Reading a minibinder interface on a ficolin-1-like protein

The binder covers a patch of helices and loops where aromatic rings lie among polar and charged groups. This surface belongs to a ficolin-1-like protein from the snail Physella acuta, and the sequence shown may be a single domain of it.

Target: MKRCYAEREVMTMLGKNFLCDTKTDGGGWILIQRRIKPGVDFVRNWEEYKQGFGTLTGDFWIGLDFIYSLITQHSYELRVDMKYQNRSYYAKYHTFSIANEADKFRLTVTGWSGTTGDSFYAQNNKQFYTIDRPSANTCTEHYQAGWWWGNCYSVFLNGLWNETRRWNGIHWDSLGQGVTTLQSAEMKLRKKNY

Starting binder, 85 residues: NLLERVAEAGAAGASSPEERRHRALEARSLARNLLHVIEDLPDEMSDLREALERLIERAAAGEIDLDEFIETGNEILAEVKRRRQ

Structure prediction before any mutation:
């Protein structure tokens, strides 16, 4: 049985290295996405979003295949830690899951609590899309990064560090008046009843 | 600001605080997307740009409810995509 033992410890599971958060909210969090500094391009194709990209010392996306393998073995909750205007915020979702690839990794994210509003609500029940497998609407074309696009988002954590077009940054809407660029974000999963 | 006025108007008539929050988020999300589309539309599609602008104004003014805002917005966006091929 694999466990997280130290803060920001690199662990290996299912043939993949990942980071743990062993302190926040009692620990046990597996980081699946992180935004802390520029340098990693999030405009990636379907296969790249499946396999993961980035670095464990900077920004990364762990990979949809890894996430799917976790949630098929156990039930998971989601925590998002964010920094905005030099203050820290979080949101938790009691239920986090994604469907298989045939259903384009459709997101389930419910049971909100935290210090922000439930902005992830707009992404709930949405399929995942990438530039080479775009949504039917204009969202993938406009924002280009892979995400669970609705019409289009209230949360977009895979956005650009330097907004070259209005509203294509790293966003959590309930923290601002619809124009929010985060200083940092981490998405992390923990087994329910950890 | 315009996004917040749309969000407030979209939340009108909600039956619970949770519903109000969710309706506000849906309205704001669509309005943001429509504004992005407006910025990218070529001059040949000025009729669609004007239709989107009027729709946002009506939503912000509370002249249409959330369901109408979403339905009409999606219809115009589908036409934008169709013309772009």
């Amino acid at each position: 049985m694999k466990r997280c033992y130290a803060e920001r410890e690199v662990m290996t599971m299912l043939g993949k290295n990942f980071l743990c958060d062993t302190k926040t909210d009692g620990g046990g969090w597996i980081l699946i996405q992180r935004r802390i500094k520029p340098g990693v391009d999030f405009v990636r194709n379907w296969e790249e979003y499946k396999q993961g990209f980035g670095t464990l010392t900077g920004d990364f996306w762990i990979g949809l295949d890894f996430i799917y393998s976790l949630i098929t073995q156990h039930s998971y909750e989601l925590r998002v830690d964010m920094k905005y205007q030099n203050r820290s915020y979080y949101a938790k979702y009691h239920t986090f899951s994604i469907a298989n690839e045939a259903d384009k990794f459709r997101l389930t994210v419910t049971g909100w609590s935290g210090t922000t509003g439930d902005s992830f609500y707009a992404q709930n029940n949405k399929q995942f899309y990438t530039i080479d497998r775009p949504s039917a609407n204009t969202c993938t074309e406009h924002y280009q990064a892979g995400w669970w696009w609705g019409n289009c988002y209230s949360v977009f954590l895979n956005g650009l560090w330097n907004e070259t077009r209005r509203w294509n940054g790293i966003h959590w809407d309930s923290l601002g008046q619809g124009v929010t660029t985060l200083q940092s974000a981490e998405m992390k999963l923990r087994k329910k009843n950890y | 600001n315009l996004l917040e006025r749309v969000a407030e108007a979209g939340a009108a008539g909600a039956s619970s605080p949770e519903e109000r929050r969710h309706r506000a988020l849906e309205a704001r999300s669509l309005a943001r997307n429509l504004l992005h589309v407006i910025e990218d539309l070529p001059d040949e599609m000025s009729d669609l740009r004007e239709a989107l602008e009027r729709l946002i104004e009506r939503a912000a003014a509370g002249e249409i409810d959330l369901d109408e805002f979403i339905e009409t917005g999606n219809e115009i966006l589908a036409e934008v995509k169709r013309r772009r091929q």

All structures here are models, and computation alone decides whether an edit strengthens, weakens or maintains binding. Each design is made from, and ranked against, the best one so far, called the template. Edits always refer to the binder.

1. Problem: How does R32I, in helix 2, affect the ranking? Solution: The design ranks far lower and has no reliable pose. Arg32 forms a salt bridge with target Asp173, hydrogen-bonds to the Tyr153 backbone and rests against Tyr153 and Trp167. Isoleucine lacks the charge and reach, which probably explains the drop.

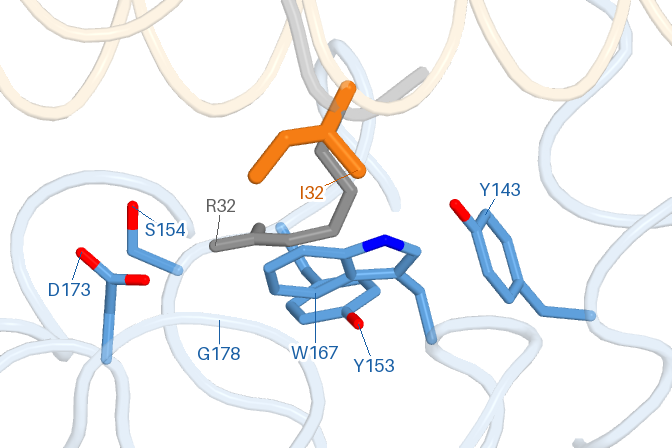
R32I, with the old side chain gray, the new one orange, and target residues including Tyr153, Trp167 and Asp173 blue. In every panel, a dashed line is a polar contact in that particular model; a bond that most other predictions lack is treated as absent in the text.

2. Problem: What follows from L25H, N33V and E39N, all in helix 2? Solution: The design ranks lower, and its placement is uncertain. In the template, Leu25 touches target Ser119 and Asp173, Asn33 touches Cys152, and Glu39 pairs with Arg166. Asparagine cannot supply that charge, but any of the edits could be responsible.

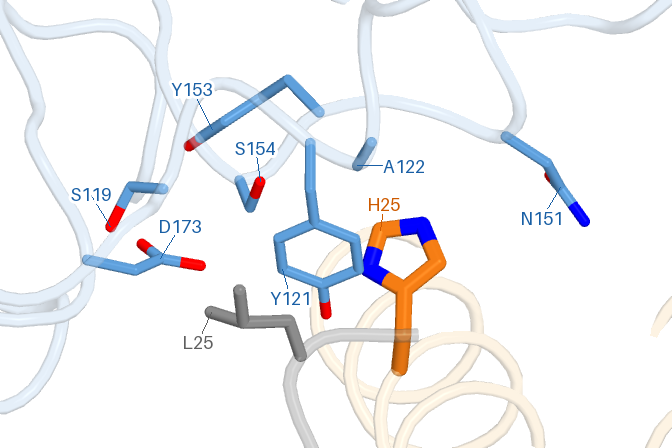
L25H near target Ser119, Tyr121 and Asp173.

3. Problem: Does E4N, in helix 1, matter? Solution: The rank is about the same, and the template stays. Glu4 lies against target Gln177, whereas Asn4 finds no lasting partner, so this contact appears dispensable.

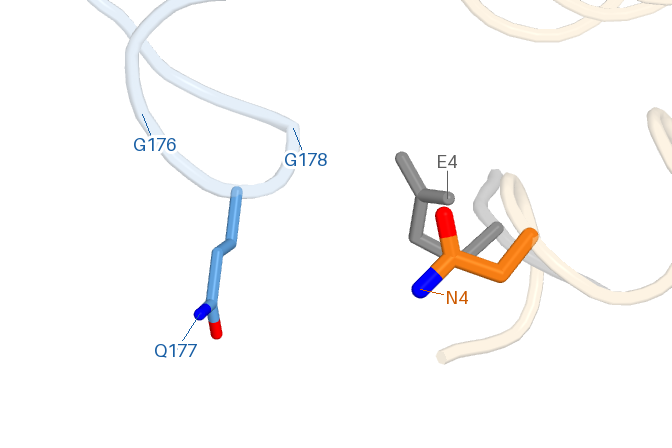
E4N beside target Gly176, Gln177 and Gly178.

4. Problem: How does L25F fare in helix 2? Solution: It ranks far lower, with no dependable pose. Leucine fits against target Ser119 and Asp173, where a larger, rigid ring may lack room.

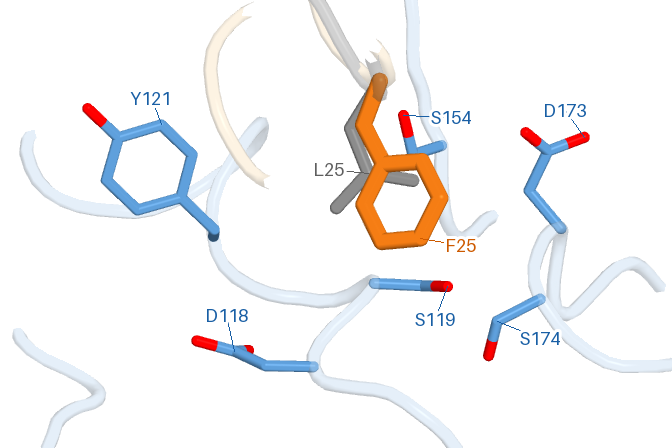
L25F near target Ser119, Tyr121 and Asp173.

5. Problem: What about L30F, along the same helix? Solution: The ranking holds roughly level, and the edit is not kept. Leu30 makes a backbone-to-backbone hydrogen bond with target Asn151, while Phe30 leans on that residue instead, apparently an even trade.

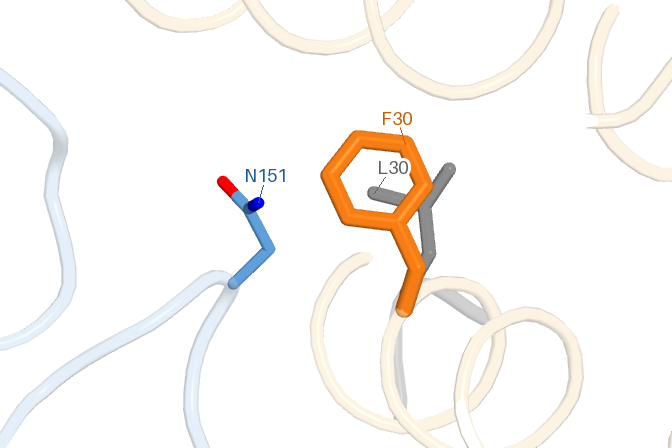
L30F beside target Asn151.

6. Problem: Where does H22Q, in helix 2, leave the design? Solution: It ranks lower and cannot be placed with confidence. His22 hydrogen-bonds to target Asp118 and lies against Tyr121. Glutamine can also form hydrogen bonds, so the flat ring may be what is missed.

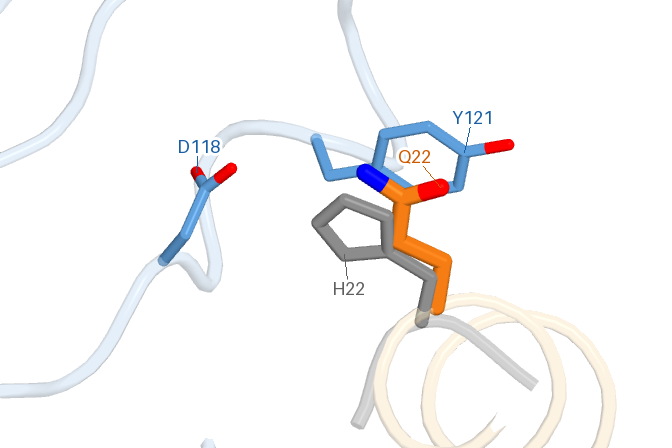
H22Q with target Asp118 and Tyr121.

7. Problem: What happens when R32I joins N74Y and K81R in helix 4? Solution: The design ranks far lower, without a trustworthy pose. Besides the Arg32 contacts, the edits disturb Asn74, which hydrogen-bonds to target Asn151, and Lys81, which bonds to the Ser135 and Ala136 backbone. R32I alone causes a large drop, so little can be learned about the others.

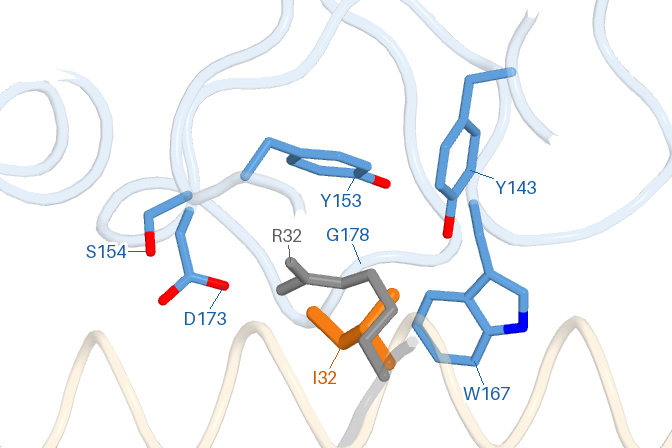
R32I among target Tyr153, Trp167 and Asp173.

8. Problem: How do L3R, L35M and K81F, in helices 1, 2 and 4, fare together? Solution: They rank lower, leaving the pose unresolved. Both leucines touch target Trp167 in the template, and phenylalanine cannot donate Lys81's hydrogen bonds to the Ser135 and Ala136 backbone. The separate costs are unknown.

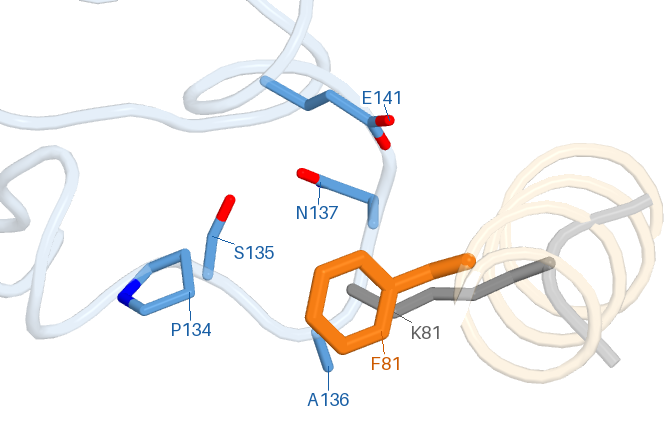
K81F near target Ser135, Ala136 and Glu141.

9. Problem: What do L30K, E39L and D40M do in helix 2? Solution: The design ranks lower. Lys30 keeps the backbone bond to target Asn151, but the salt bridges from Glu39 to Arg166 and Asp40 to Arg165 vanish. Leu39 only grazes Trp167, and Met40 has no stable partner. Lost charge pairing may contribute, as may lost hydrogen bonds from binder His36 and Lys81.

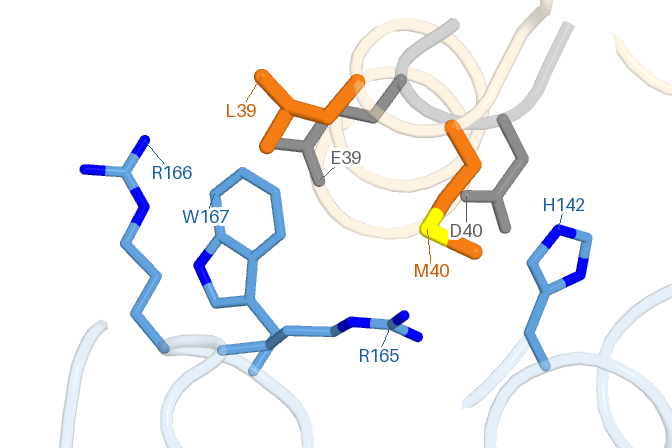
E39L and D40M near target Arg165, Arg166 and Trp167.

10. Problem: How do L25N and H36E in helix 2 combine with K81R in helix 4? Solution: The result ranks lower, with no convincing pose. His36 hydrogen-bonds to target Tyr143 and nestles against it and Trp167. Glutamate may suit these aromatic neighbours poorly, although Leu25 and Lys81 also give up their native side chains.

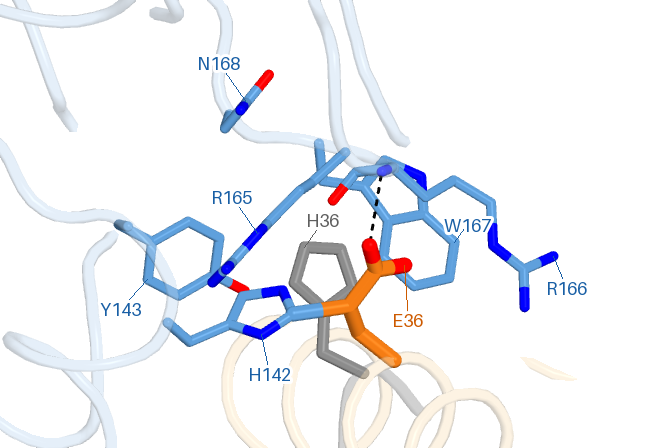
H36E among target His142, Tyr143 and Trp167.

11. Problem: What is the effect of N33H, in helix 2? Solution: The design ranks far higher and becomes the template. Asn33 touches only target Cys152. His33 keeps that contact, reaches His142, and both touches and hydrogen-bonds to Thr138 and Tyr143. A polar ring seems to fill this recess better, outweighing lost contacts from binder Leu3 to target Trp167 and binder Arg84 to target Glu141.

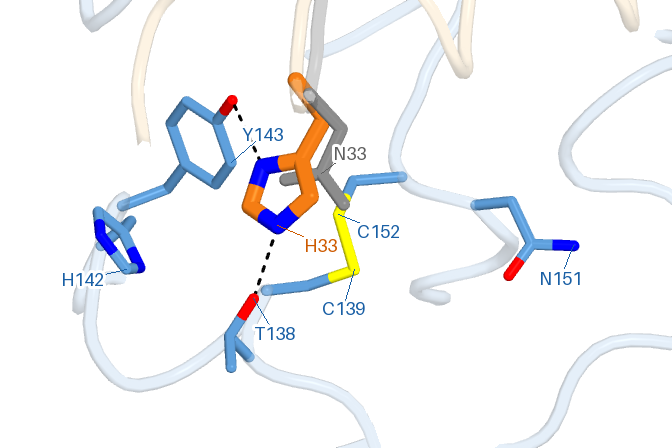
N33H among target Thr138, His142, Tyr143 and Cys152.

12. Problem: Where do L30V, R32D and H36N, in helix 2, rank? Solution: They rank far lower. Val30 keeps the backbone bond to target Asn151, and Asn36 still bonds to Tyr143, though no longer to Arg165. Asp32 loses all of arginine's steady contacts, and binder Arg28 loses its salt bridge to target Asp173. Putting an acid near Asp173 is a likely, but not isolated, cause.

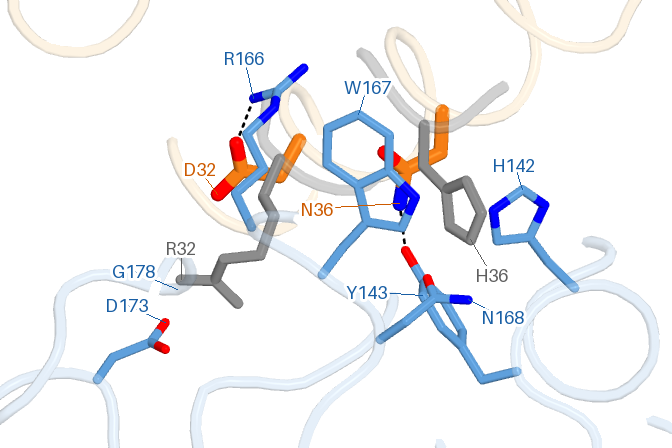
H36N and R32D near target Tyr143, Trp167 and Asp173.

13. Problem: What comes of H22F, H33T and L35M in helix 2? Solution: The design ranks far lower. Phe22 and Met35 preserve the contacts with target Tyr121 and Trp167, respectively. Thr33 retains Tyr143 and Cys152 but no longer reaches Thr138 or His142. That fits a need for histidine's ring, though the other edits may share the blame.

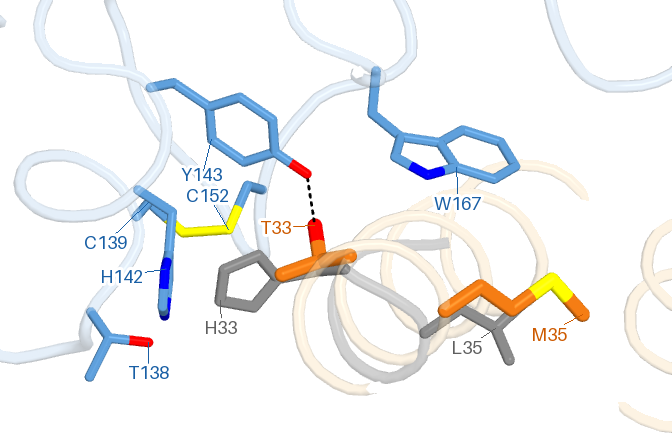
H33T and L35M with target Thr138, His142, Tyr143 and Trp167.

14. Problem: How does H36W, in helix 2, compare? Solution: It ranks about level and is not adopted. Tryptophan keeps histidine's packing against target His142, Tyr143 and Trp167 and adds Asn168, but drops the hydrogen bonds to Tyr143 and Arg165. Broader packing may offset them.

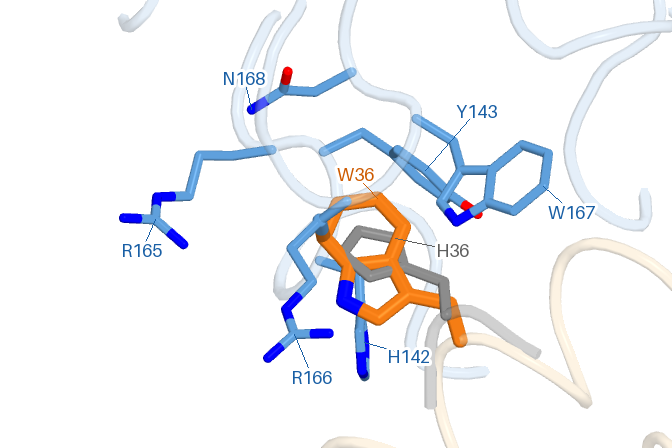
H36W among target His142, Tyr143, Trp167 and Asn168.

15. Problem: What do S29I and L30F in helix 2 do alongside K81H in helix 4? Solution: The design ranks higher, and all these edits enter the template. Ser29 hydrogen-bonds to the target backbone from Asn151 to Tyr153, whereas Ile29 fits against Asn151, Tyr153 and Ser154. Phe30 adds packing to the backbone bond with Asn151. His81 exchanges lysine's backbone bonds and Glu141 salt bridge for a hydrogen bond and close contact with Glu141. A snugger fit may explain the gain, but no edit can claim it alone.

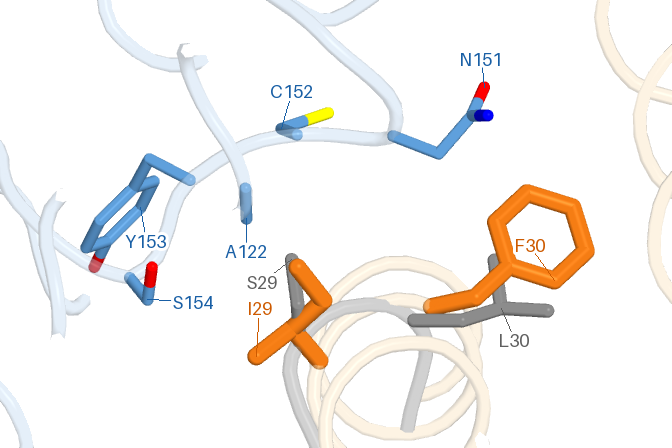
S29I and L30F beside target Asn151, Tyr153 and Ser154.

16. Problem: How does the design respond to A24G in helix 2, with N74Q and H81K in helix 4? Solution: It ranks lower. Position 24 has no steady target contact either way, and Gln74 keeps the bond to target Asn151. Lys81 regains the Glu141 salt bridge and Ser135 backbone bond, while binder Val80 leaves target Thr138. These contacts give no clear explanation, though glycine may destabilize the helix.

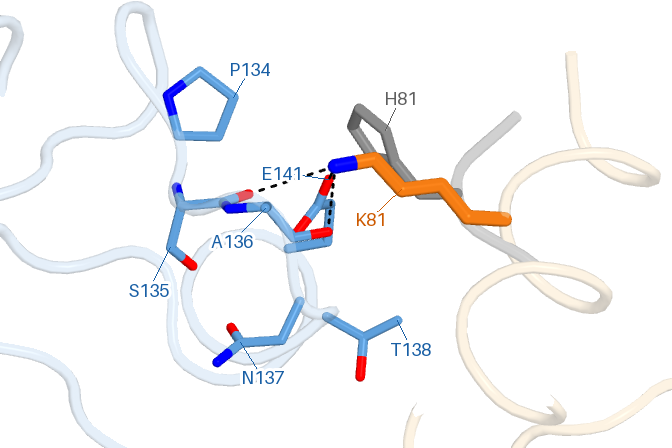
H81K near target Ser135, Thr138 and Glu141.

17. Problem: What results from L25S and R32M in helix 2, plus L77F in helix 4? Solution: The design ranks far lower. Ser25 swaps leucine's contact with target Ser154 for a hydrogen bond to Asp173, and Phe77 touches Asn137 and Thr138 as leucine does. Met32 stays against Trp167 but loses the Asp173 salt bridge and Tyr153 backbone bond, suggesting that a long hydrophobic chain cannot replace arginine. Binder Ile29 and Phe30 also lose contacts with target Asn151.

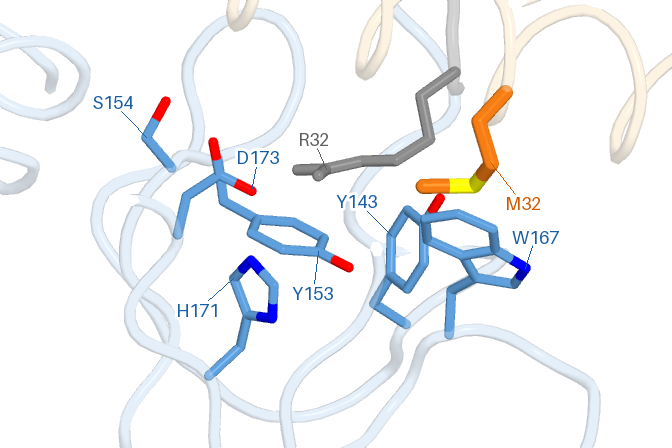
R32M near target Tyr153, Trp167 and Asp173.

18. Problem: How does E26V in helix 2 fare with N74D and L77K in helix 4? Solution: The design ranks far lower, and no reliable pose emerges. Glu26 only brushes target Tyr121 and Ala122, while Asn74 bonds to Asn151 and Leu77 covers Asn137 and Thr138. New charges at these latter, neutral contacts may be costly, but the edits cannot be separated.

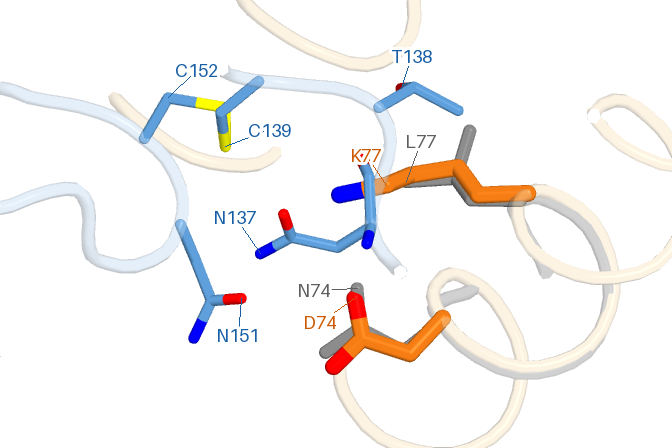
L77K and N74D, laid onto the earlier design's pose, near target Asn137, Thr138 and Asn151.

The best overall is design 15, carrying S29I, L30F, N33H and K81H. It ranks far higher than the start, and its predicted interface is confident.

Final binder: NLLERVAEAGAAGASSPEERRHRALEARIFARHLLHVIEDLPDEMSDLREALERLIERAAAGEIDLDEFIETGNEILAEVHRRRQ

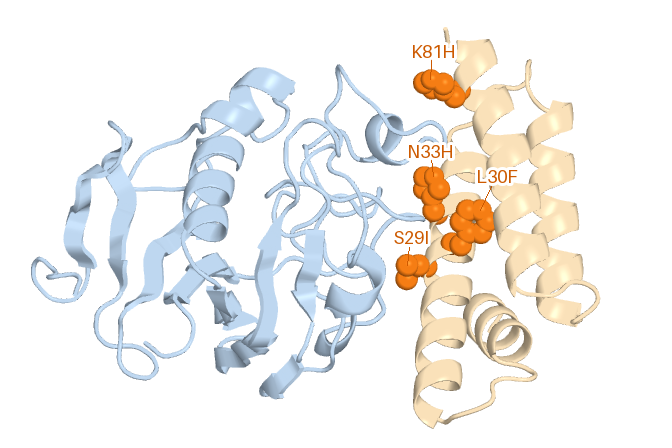
The final complex, with the target pale blue, the binder pale orange and side chains that differ from the start as orange spheres.

The predictions favor an interface carried by binder helix 2. Position 32 wants arginine, which meets target Asp173, Trp167 and the Tyr153 backbone, and every design replacing it ranks far lower. Position 33 favors histidine, a hydrogen-bonding ring between target Thr138, His142 and Tyr143. Position 36 accepts histidine or tryptophan against target Tyr143 and Trp167. His22 suits target Tyr121, and leucine is the best side chain tried at 25.

Binder Ile29, Phe30 and His81 are favored as a group. In helix 4, Asn74 and Leu77 are worth keeping against target Asn151, Asn137 and Thr138, though neither is tested alone. The predictions argue against removing the charge at 32, phenylalanine at 25 and glutamine at 22, and more tentatively against shrinking 33, stripping the acids at 39 and 40, or adding charges at 74 and 77.